The target was the regulatory protein RecX from Neisseriales.

Target sequence: MHKKPELNLRAKALDFLSRRDYSYLELFNKLSNYTDDEIAIRSVLDEMVSKNFLNEERYIEAFINSKSRKFGSKKIRYLLGSKVSNSDLIDDIYNKAEINELQIACQQLIKKYPSPPQDSKERAKYLRFLLNRGFSYEIINQALSQAYEA

Starting minibinder sequence: MSEKRRKLKEKIERRAKRLFRIPQIIQELMKALFKDPDGNGAENKKEIKAILKQPKRRRKRLIKKLKKLKKLLKQ

Here is the predicted structure of the unmutated complex.
């Protein structure tokens, strides 16, 4: 039978935050493994926000930078929506990031399919692959026309 | 500047930003060690000391990784 006093909850939060950035909701869920006391969890998290150890702007930046190596903006925004409720903040940070989605889409396309599509069926297959990665039709069409140029 | 060198610079920058915050986190954990609220302090101190080992290890590993990455960048 183990007791987990509020002081240990704070130390657990600091340990998590030394590993990487978290969203408020993610860290709430992590701390819920140690206690059912939601008031104590929120008190700890609010302190972490006030001390800038928990910062959703940094979390969103790190998430976008990590995921944009493989995924387009539609999928990244969808995934972030489950972790951060402030959609305006997501939009603001995404617009500042200056991600070259076309370059990434071209790289992902060539990695999966080393040769250009030979007919309309293959083109549709390549298009669906990039759609599943979250790229827009505009980006996909540009990637299909540009990725295989010699 | 090659794509590999640009990615290496990004790795260095992300790790440097984390390294800036870890000493502040260690300081907060150390403050918790020296607060002695009511009778529960011995059990709390033992757990906090165990928790404190991880950020100190991460700081050392991060410094070592940064030195390695910066050497690679200079090649």
């Amino acid at each position: 039978m183990h007791k987990k006093p509020e002081l240990n909850l704070r130390a657990k939060a600091l340990d998590f935050l030394s590993r990487r950035d978290y969203s408020y909701l993610e860290l709430f869920n992590k701390l819920s493994n140690y206690t059912d006391d939601e008031i104590a969890i929120r008190s700890v998290l609010d302190e972490m926000v006030s001390k800038n150890f928990l910062n959703e702007e940094r979390y969103i930046e790190a998430f976008i930078n990590s995921k944009s190596r493989k995924f387009g903006s539609k999928k990244i925004r969808y995934l972030l929506g489950s972790k951060v409720s402030n959609s305006d903040l997501i939009d603001d940070i995404y617009n500042k990031a200056e991600i070259n989605e076309l370059q990434i889409a071209c790289q992902q396309l060539i990695k999966k399919y080393p040769s250009p599509p030979q007919d309309s069926k293959e083109r549709a297959k390549y298009l669906r692959f990039l759609l599943n990665r979250g790229f827009s039709y505009e980006i996909i069409n540009q990637a299909l026309s540009q990725a295989y140029e010699a | 500047m090659s794509e590999k060198r640009r990615k290496l610079k990004e790795k260095i920058e992300r790790r440097a930003k984390r390294l800036f915050r870890i000493p502040q986190i260690i300081q907060e954990l150390m403050k918790a060690l020296f607060k002695d609220p009511d009778g529960n302090g011995a059990e709390n101190k033992k757990e906090i000391k165990a928790i404190l080992k991880q950020p100190k290890r991460r700081r050392k590993r991060l410094i070592k990784k940064l030195k390695k990455l910066k050497k690679l960048l200079k090649q």

All structures and outcomes described here are computed predictions, with no experimental confirmation.

## Design 1: Glu47→Tyr

The first mutation put tyrosine in place of Glu47, which sat on the binder's second helix, hydrogen bonded to target Asn8 and formed a salt bridge with target Lys12. The design scored far below the parent sequence, meaning the best sequence so far, and was dropped. It could not be placed reliably on RecX, plausibly because tyrosine lacks the negative charge that paired with the lysine.

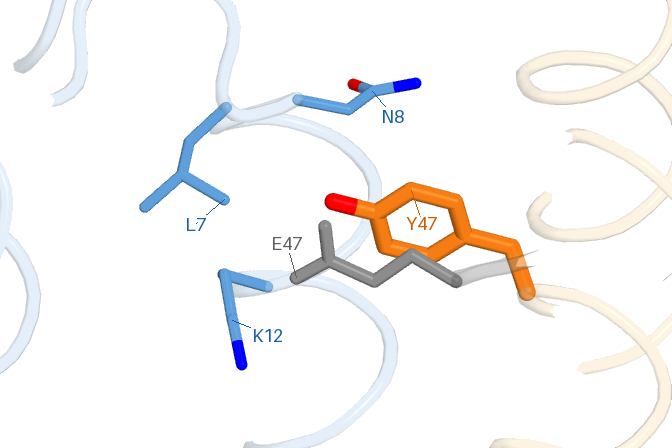
Glu47→Tyr beside target Leu7, Asn8 and Lys12, with the old side chain in gray, the new one in orange and target residues in blue. Only one of the repeated predictions is pictured each time, with dashes for its possible hydrogen bonds; the text follows the consensus of the predictions, so the two can differ.

## Design 2: Arg21→Thr + Glu47→Ala

Here Glu47 became alanine and Arg21, on the first helix, became threonine. The arginine had formed a salt bridge with target Asp21 while lying against the like-charged target Arg58. The predicted effect was strongly negative, and no dependable binding geometry emerged. Losing the glutamate may again have been costly, but the two mutations could not be judged separately.

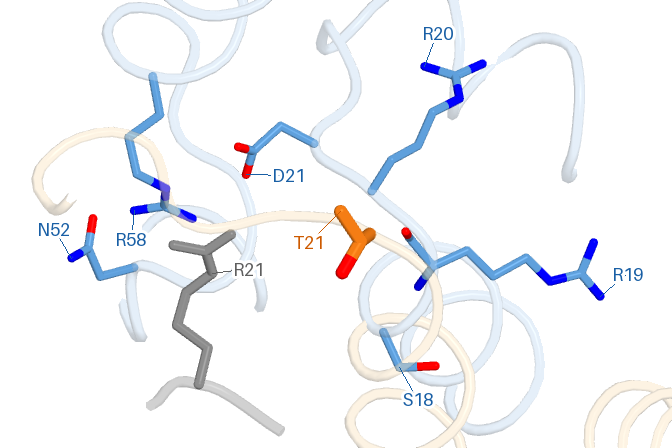
Arg21→Thr, overlaid on the parent's pose, near target Asp21, Asn52 and Arg58.

## Design 3: Glu10→Met + Arg18→Tyr

Both mutations fell on the first helix, where Glu10 had no stable target contact and Arg18 hydrogen bonded to the backbone of target Arg19. The design scored about level with the parent sequence. Met10 found no steady partner, while Tyr18 bonded to the backbone of target Ser18 and Arg19 and rested against target Ser18 and Arg20. One hydrogen bond donor apparently stood in for another, and neither mutation was kept.

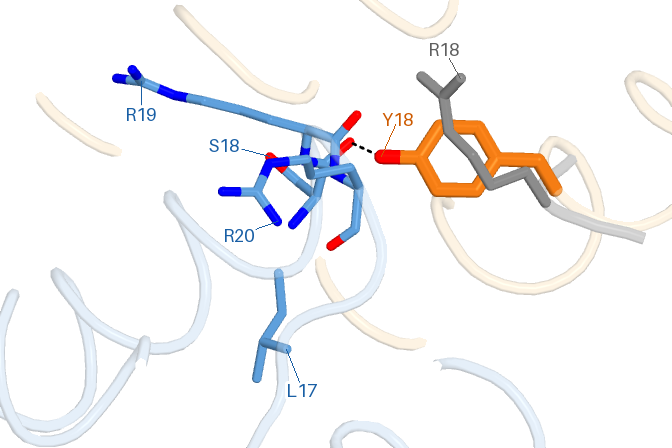
Arg18→Tyr with target Leu17, Ser18, Arg19 and Arg20.

## Design 4: Ile51→Gln

Glutamine replaced Ile51, a second-helix residue nestled against target Ala11, Lys12 and Asp15. This design was predicted to bind far worse. Its position on the target was too uncertain to assign contacts, but a polar amide is probably a poor substitute for isoleucine over alanine and the carbon portions of its charged neighbors.

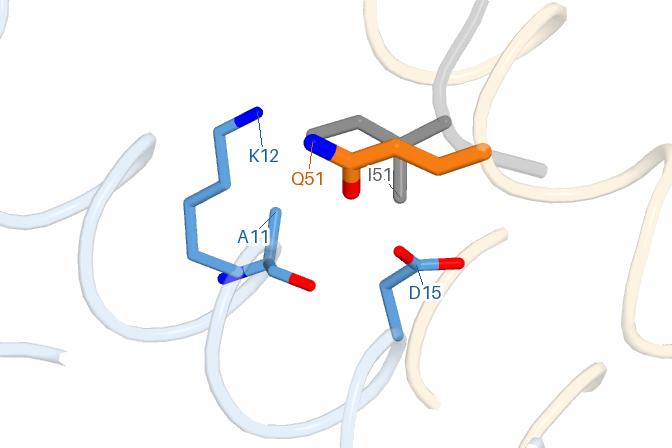
Ile51→Gln facing target Ala11, Lys12 and Asp15.

## Design 5: Ala32→Met

Ala32, toward the end of the first helix, only grazed target Leu7 before it was changed to methionine. The predicted effect was positive, and this design became the parent sequence. Met32 lay against target Arg10 and Ala11, although binder Ile48 lost its contact with target Leu7. The longer, flexible side chain likely covered surface that alanine could not reach.

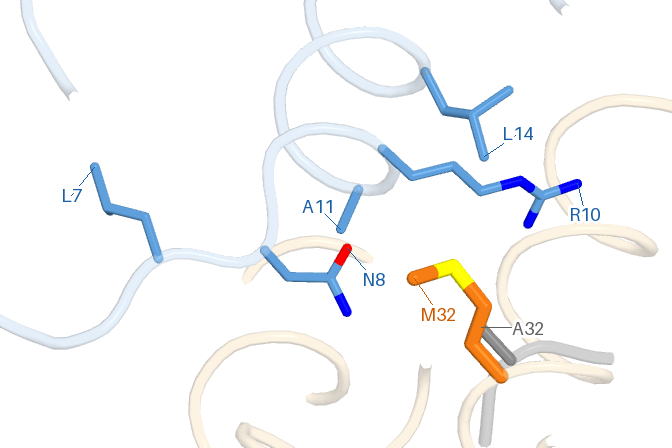
Ala32→Met among target Leu7, Arg10, Ala11 and Leu14.

## Design 6: Ile51→Tyr

This mutation placed an aromatic ring where Ile51 met target Ala11, Lys12 and Asp15. The design scored below the parent sequence, so isoleucine stayed. Tyr51 still touched target Ala11 and Lys12 but lost Asp15, suggesting that a compact nonpolar side chain fitted the spot better than a large ring with a polar tip.

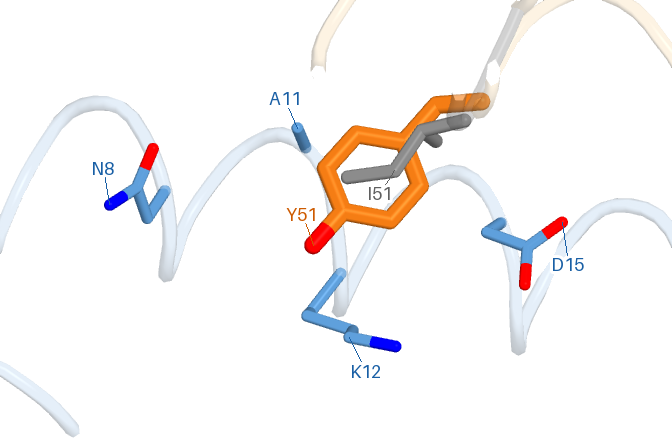
Ile51→Tyr with target Asn8, Ala11, Lys12 and Asp15.

## Design 7: Ile22→Thr

Threonine was substituted for Ile22, a first-helix residue that just brushed target Ser18. The design was predicted to bind much worse, and its placement on RecX was unreliable. So faint a contact does not explain the loss. Isoleucine may have supported the binder's own fold in a way that the smaller, more polar threonine could not.

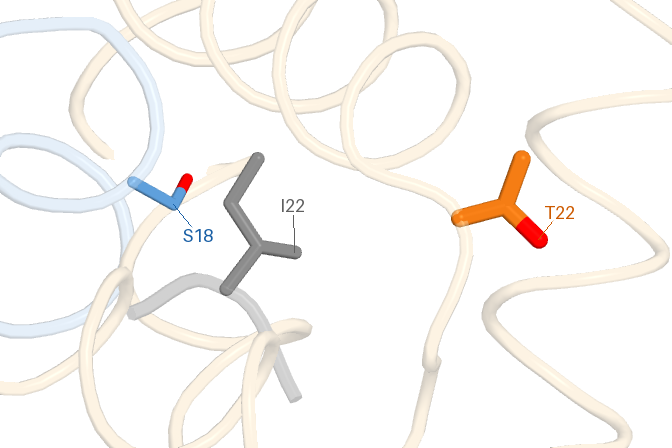
Ile22→Thr, overlaid on the parent's pose, near target Ser18.

## Design 8: Glu13→Lys

This mutation reversed the charge of Glu13, a first-helix residue with no consistent partner on RecX. The predicted effect was neutral, and the parent sequence stood. Lys13 made no consistent contact either, so the charge was probably too remote from the target to matter.

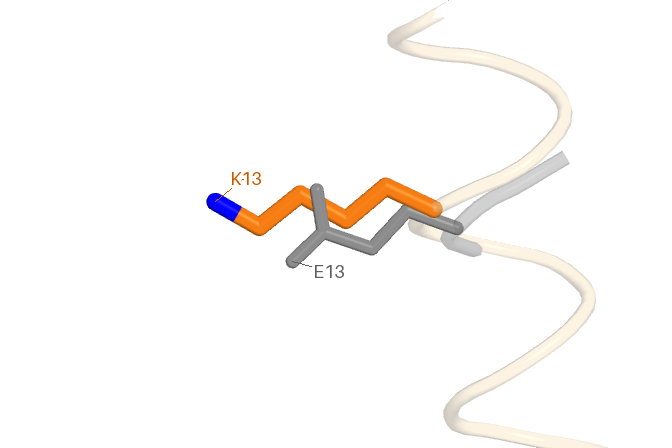
Glu13→Lys, with no target residue close enough to be drawn.

## Design 9: Arg14→Met

Methionine replaced Arg14, which held a positive charge on the first helix close to target Arg69. The design scored about the same as the parent sequence and was set aside. Met14 had no lasting target contact. The like-charge pairing was gone, but it had seemingly cost little.

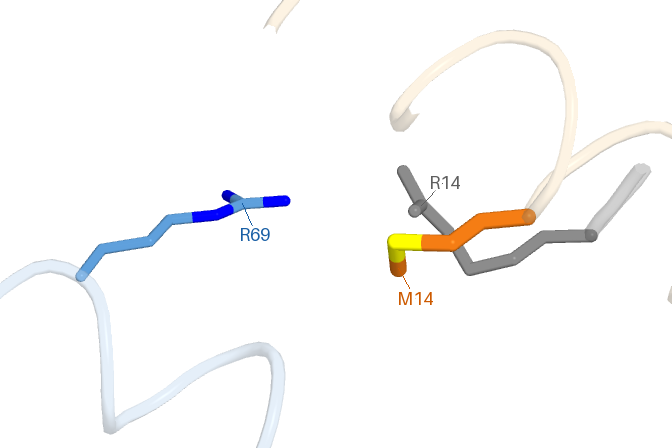
Arg14→Met near target Arg69.

## Design 10: Arg21→Ile + Gly41→Arg

Isoleucine took over from Arg21, which paired with target Asp21 but also pressed against the positive target Arg58. In the binder's loop, arginine replaced Gly41, which had no steady target contact. Together they scored above the parent sequence, and both were carried forward.

Ile21 gave up the salt bridge and lay against target Arg58, while Arg41 found no regular partner. Elsewhere, binder Lys17 gained a salt bridge to target Glu61, and binder Ile51 lost touch with target Lys12. Binder Arg18 moved its hydrogen bond from the backbone of target Arg19 to that of Leu17 and settled against target Arg20. Relieving repulsion while preserving nonpolar contact is a plausible explanation, although neither mutation was tested alone.

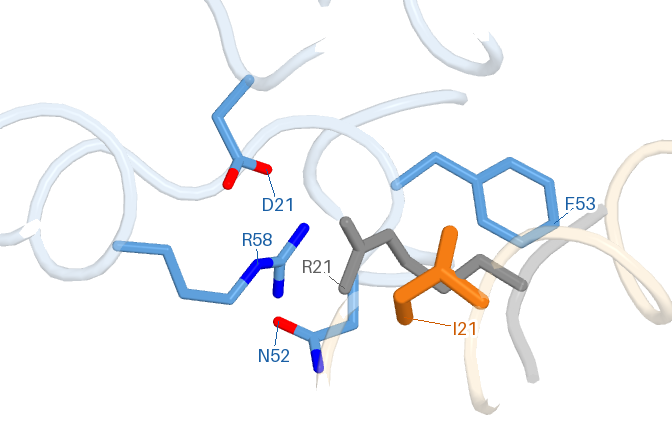
Arg21→Ile with target Asp21, Asn52, Phe53 and Arg58.

## Design 11: Asp36→Ser

The binder's loop residue Asp36, in marginal contact with target Leu7, became serine. Predicted binding was essentially unchanged, and the mutation was not kept. Ser36 made no stable target contact, consistent with a position that contributed little to the interface.

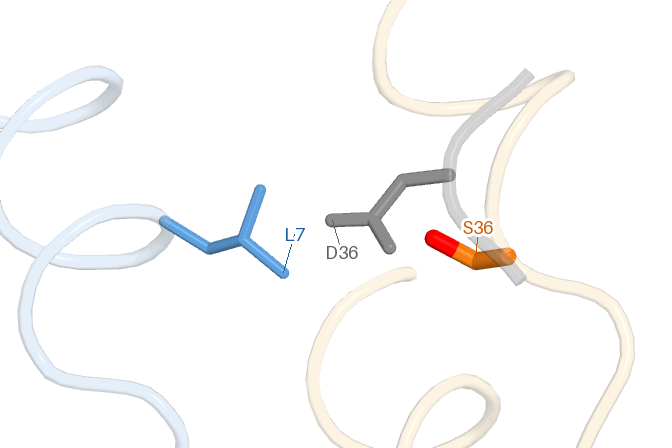
Asp36→Ser near target Leu7.

## Design 12: Glu3→Arg

Near the start of the first helix, arginine replaced Glu3, which had scarcely reached target Gln103. The design scored on a par with the parent sequence, which was retained. Arg3 did hydrogen bond to Gln103, but a bond at the edge of an interface competes with water and may have added little.

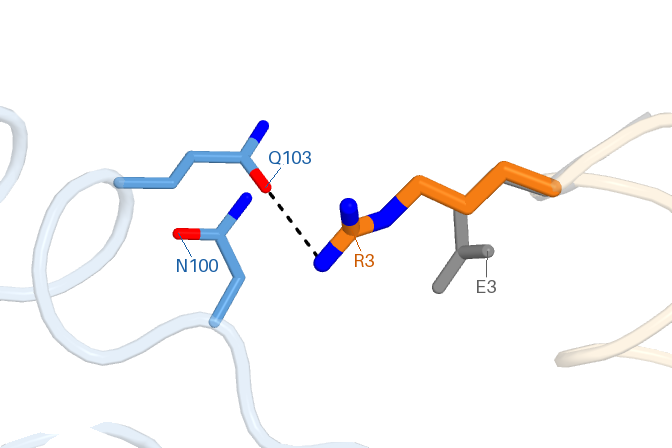
Glu3→Arg, with the old binder overlaid on the new pose, near target Asn100 and Gln103.

## Design 13: Pro55→Val

Pro55, which rested against target Ser18 from the second helix, was changed to valine. The design was predicted to bind better and took over as the parent sequence.

Val55 touched the same serine. Binder Arg14 was no longer close to target Arg69, and binder Glu28 lost its contact with target Leu14. These shifts do not clearly explain the gain. Valine has the backbone NH that proline lacks, so it may have allowed a more regular helix.

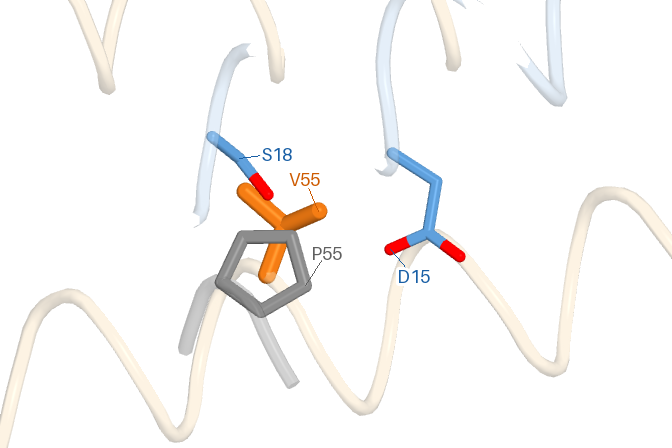
Pro55→Val beside target Asp15 and Ser18.

## Design 14: Arg14→Gln

By now binder Arg14 lay against target Ala62, and this design shortened it to glutamine. The predicted effect was negligible, so arginine stayed. Gln14 only skimmed target Glu61, Ala62 and Asn65. As with methionine earlier, the result suggested that little depended on this side chain.

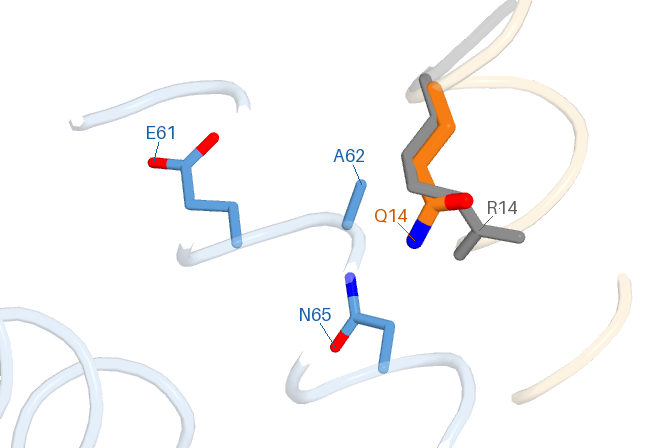
Arg14→Gln with target Glu61, Ala62 and Asn65.

## Design 15: Glu10→Arg

Arginine reversed the charge of binder Glu10, which lightly touched target Asn65. The design was predicted to bind about as well as the parent sequence and was not adopted. Arg10 made only glancing contact with target Asn65 and Ala97, probably too little for either charge to be preferred.

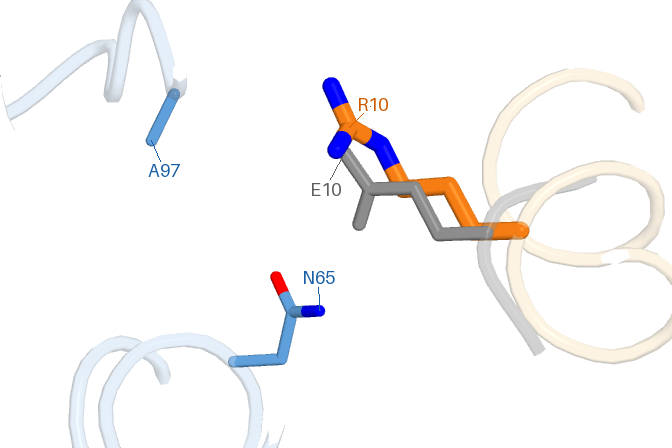
Glu10→Arg near target Asn65 and Ala97.

## Design 16: Met30→Gln

Met30, a first-helix residue without a steady target contact, was exchanged for glutamine. This scored roughly level with the parent sequence, which again remained. Gln30 likewise stayed out of the interface, and the binder seemed to tolerate a polar side chain of similar length there.

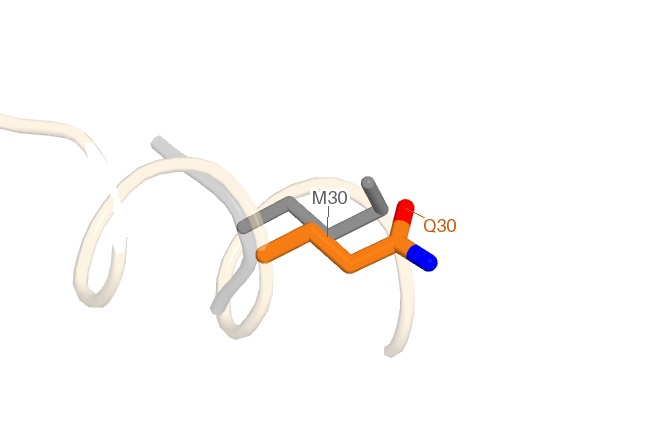
Met30→Gln, with no target residue near enough to show.

## Design 17: Gln24→Arg

On the first helix, arginine replaced Gln24, which leaned on target Phe53. The predicted effect was neutral, and glutamine was kept. Arg24 preserved the contact with the ring and added a hydrogen bond to the backbone of target Lys51. The cost of holding a long, flexible side chain still may have offset that bond.

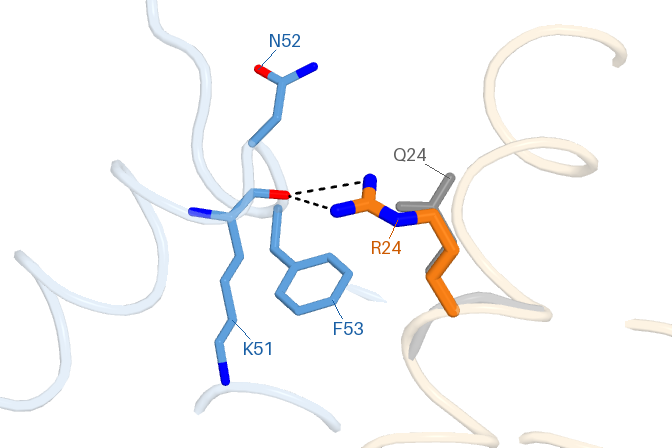
Gln24→Arg beside target Lys51, Asn52 and Phe53.

## Design 18: Gln24→Arg + Ile51→Gln

This design combined two earlier mutations, at Gln24, which touched target Phe53, and Ile51, which touched target Ala11 and Asp15. It scored below the parent sequence and was dropped.

Arg24 again met target Phe53 and bonded to the backbone of target Lys51, while Gln51 kept both of isoleucine's partners. Because Gln24→Arg alone had been neutral in the same parent, Ile51→Gln was the likely cause. An amide can touch the same residues as a hydrocarbon yet pay a price for shedding water.

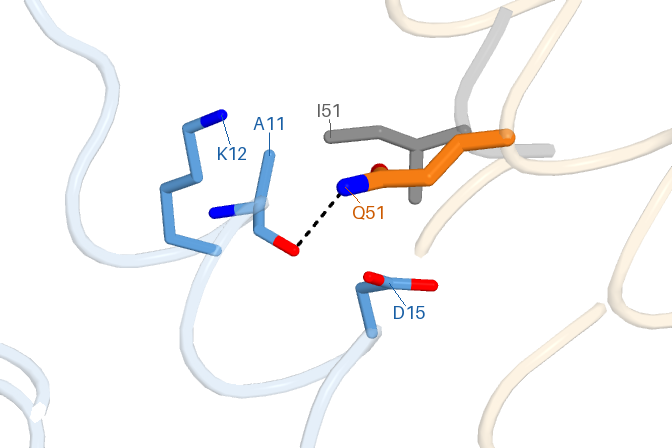
Ile51→Gln alongside target Ala11, Lys12 and Asp15.

## Design 19: Glu13→Lys

Lysine was tried again at binder Glu13, which still lacked a stable target contact in the updated parent sequence. Predicted binding hardly moved, and the mutation was left out. Lys13 again found no lasting partner, suggesting that the intervening mutations had not drawn it into the interface.

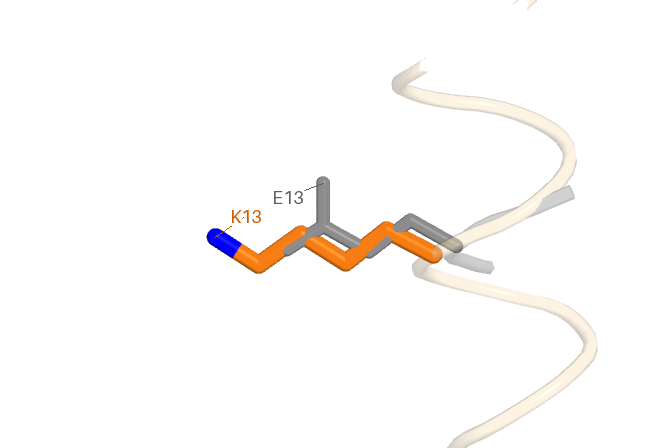
Glu13→Lys, with no target residue within drawing range.

## What the predictions favor against RecX

The best design overall was design 13, which carried Arg21→Ile + Ala32→Met + Gly41→Arg + Pro55→Val. It scored far above the starting sequence, and its interface was modelled with confidence.

Final sequence: MSEKRRKLKEKIERRAKRLFIIPQIIQELMKMLFKDPDGNRAENKKEIKAILKQVKRRRKRLIKKLKKLKKLLKQ

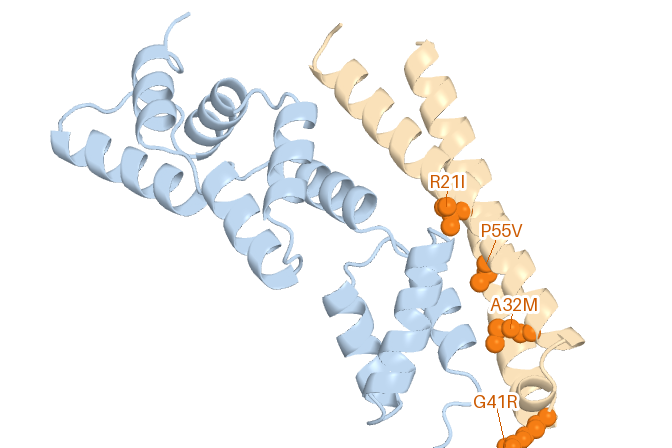
The whole final complex, with the target in pale blue, the binder in pale orange and side chains that differ from the start as orange spheres.

The predictions favored a nonpolar center built from both binder helices. Ile25 covered target Leu14, Leu17, Ser18 and Phe53, and Leu29 covered target Ala11 and Leu14, though neither was varied. Around them, the preferred binder residues were a long methionine at 32, a compact isoleucine at 51 and valine rather than proline at 55. Isoleucine at 21, against target Phe53 and Arg58, was favored together with arginine at 41.

Polar contacts ringed this center. Binder Glu47 engaged target Asn8 and Lys12, and both designs lacking it scored far lower. In the final model, binder Lys17 also paired with target Glu61, binder Glu28 with target Arg10 and Lys51, binder Arg58 with target Asp15, and binder Asn44 with target Asn8, all untested by mutation. Binder position 18 could reach the target's backbone with either arginine or tyrosine.

The predictions argued against removing the binder's acid at 47, putting glutamine or tyrosine at 51, or swapping Ile22 for threonine despite its slight contact. The mutations tried at binder positions 3, 10, 13, 14, 24, 30 and 36 offered no clear predicted benefit, even when they added a hydrogen bond.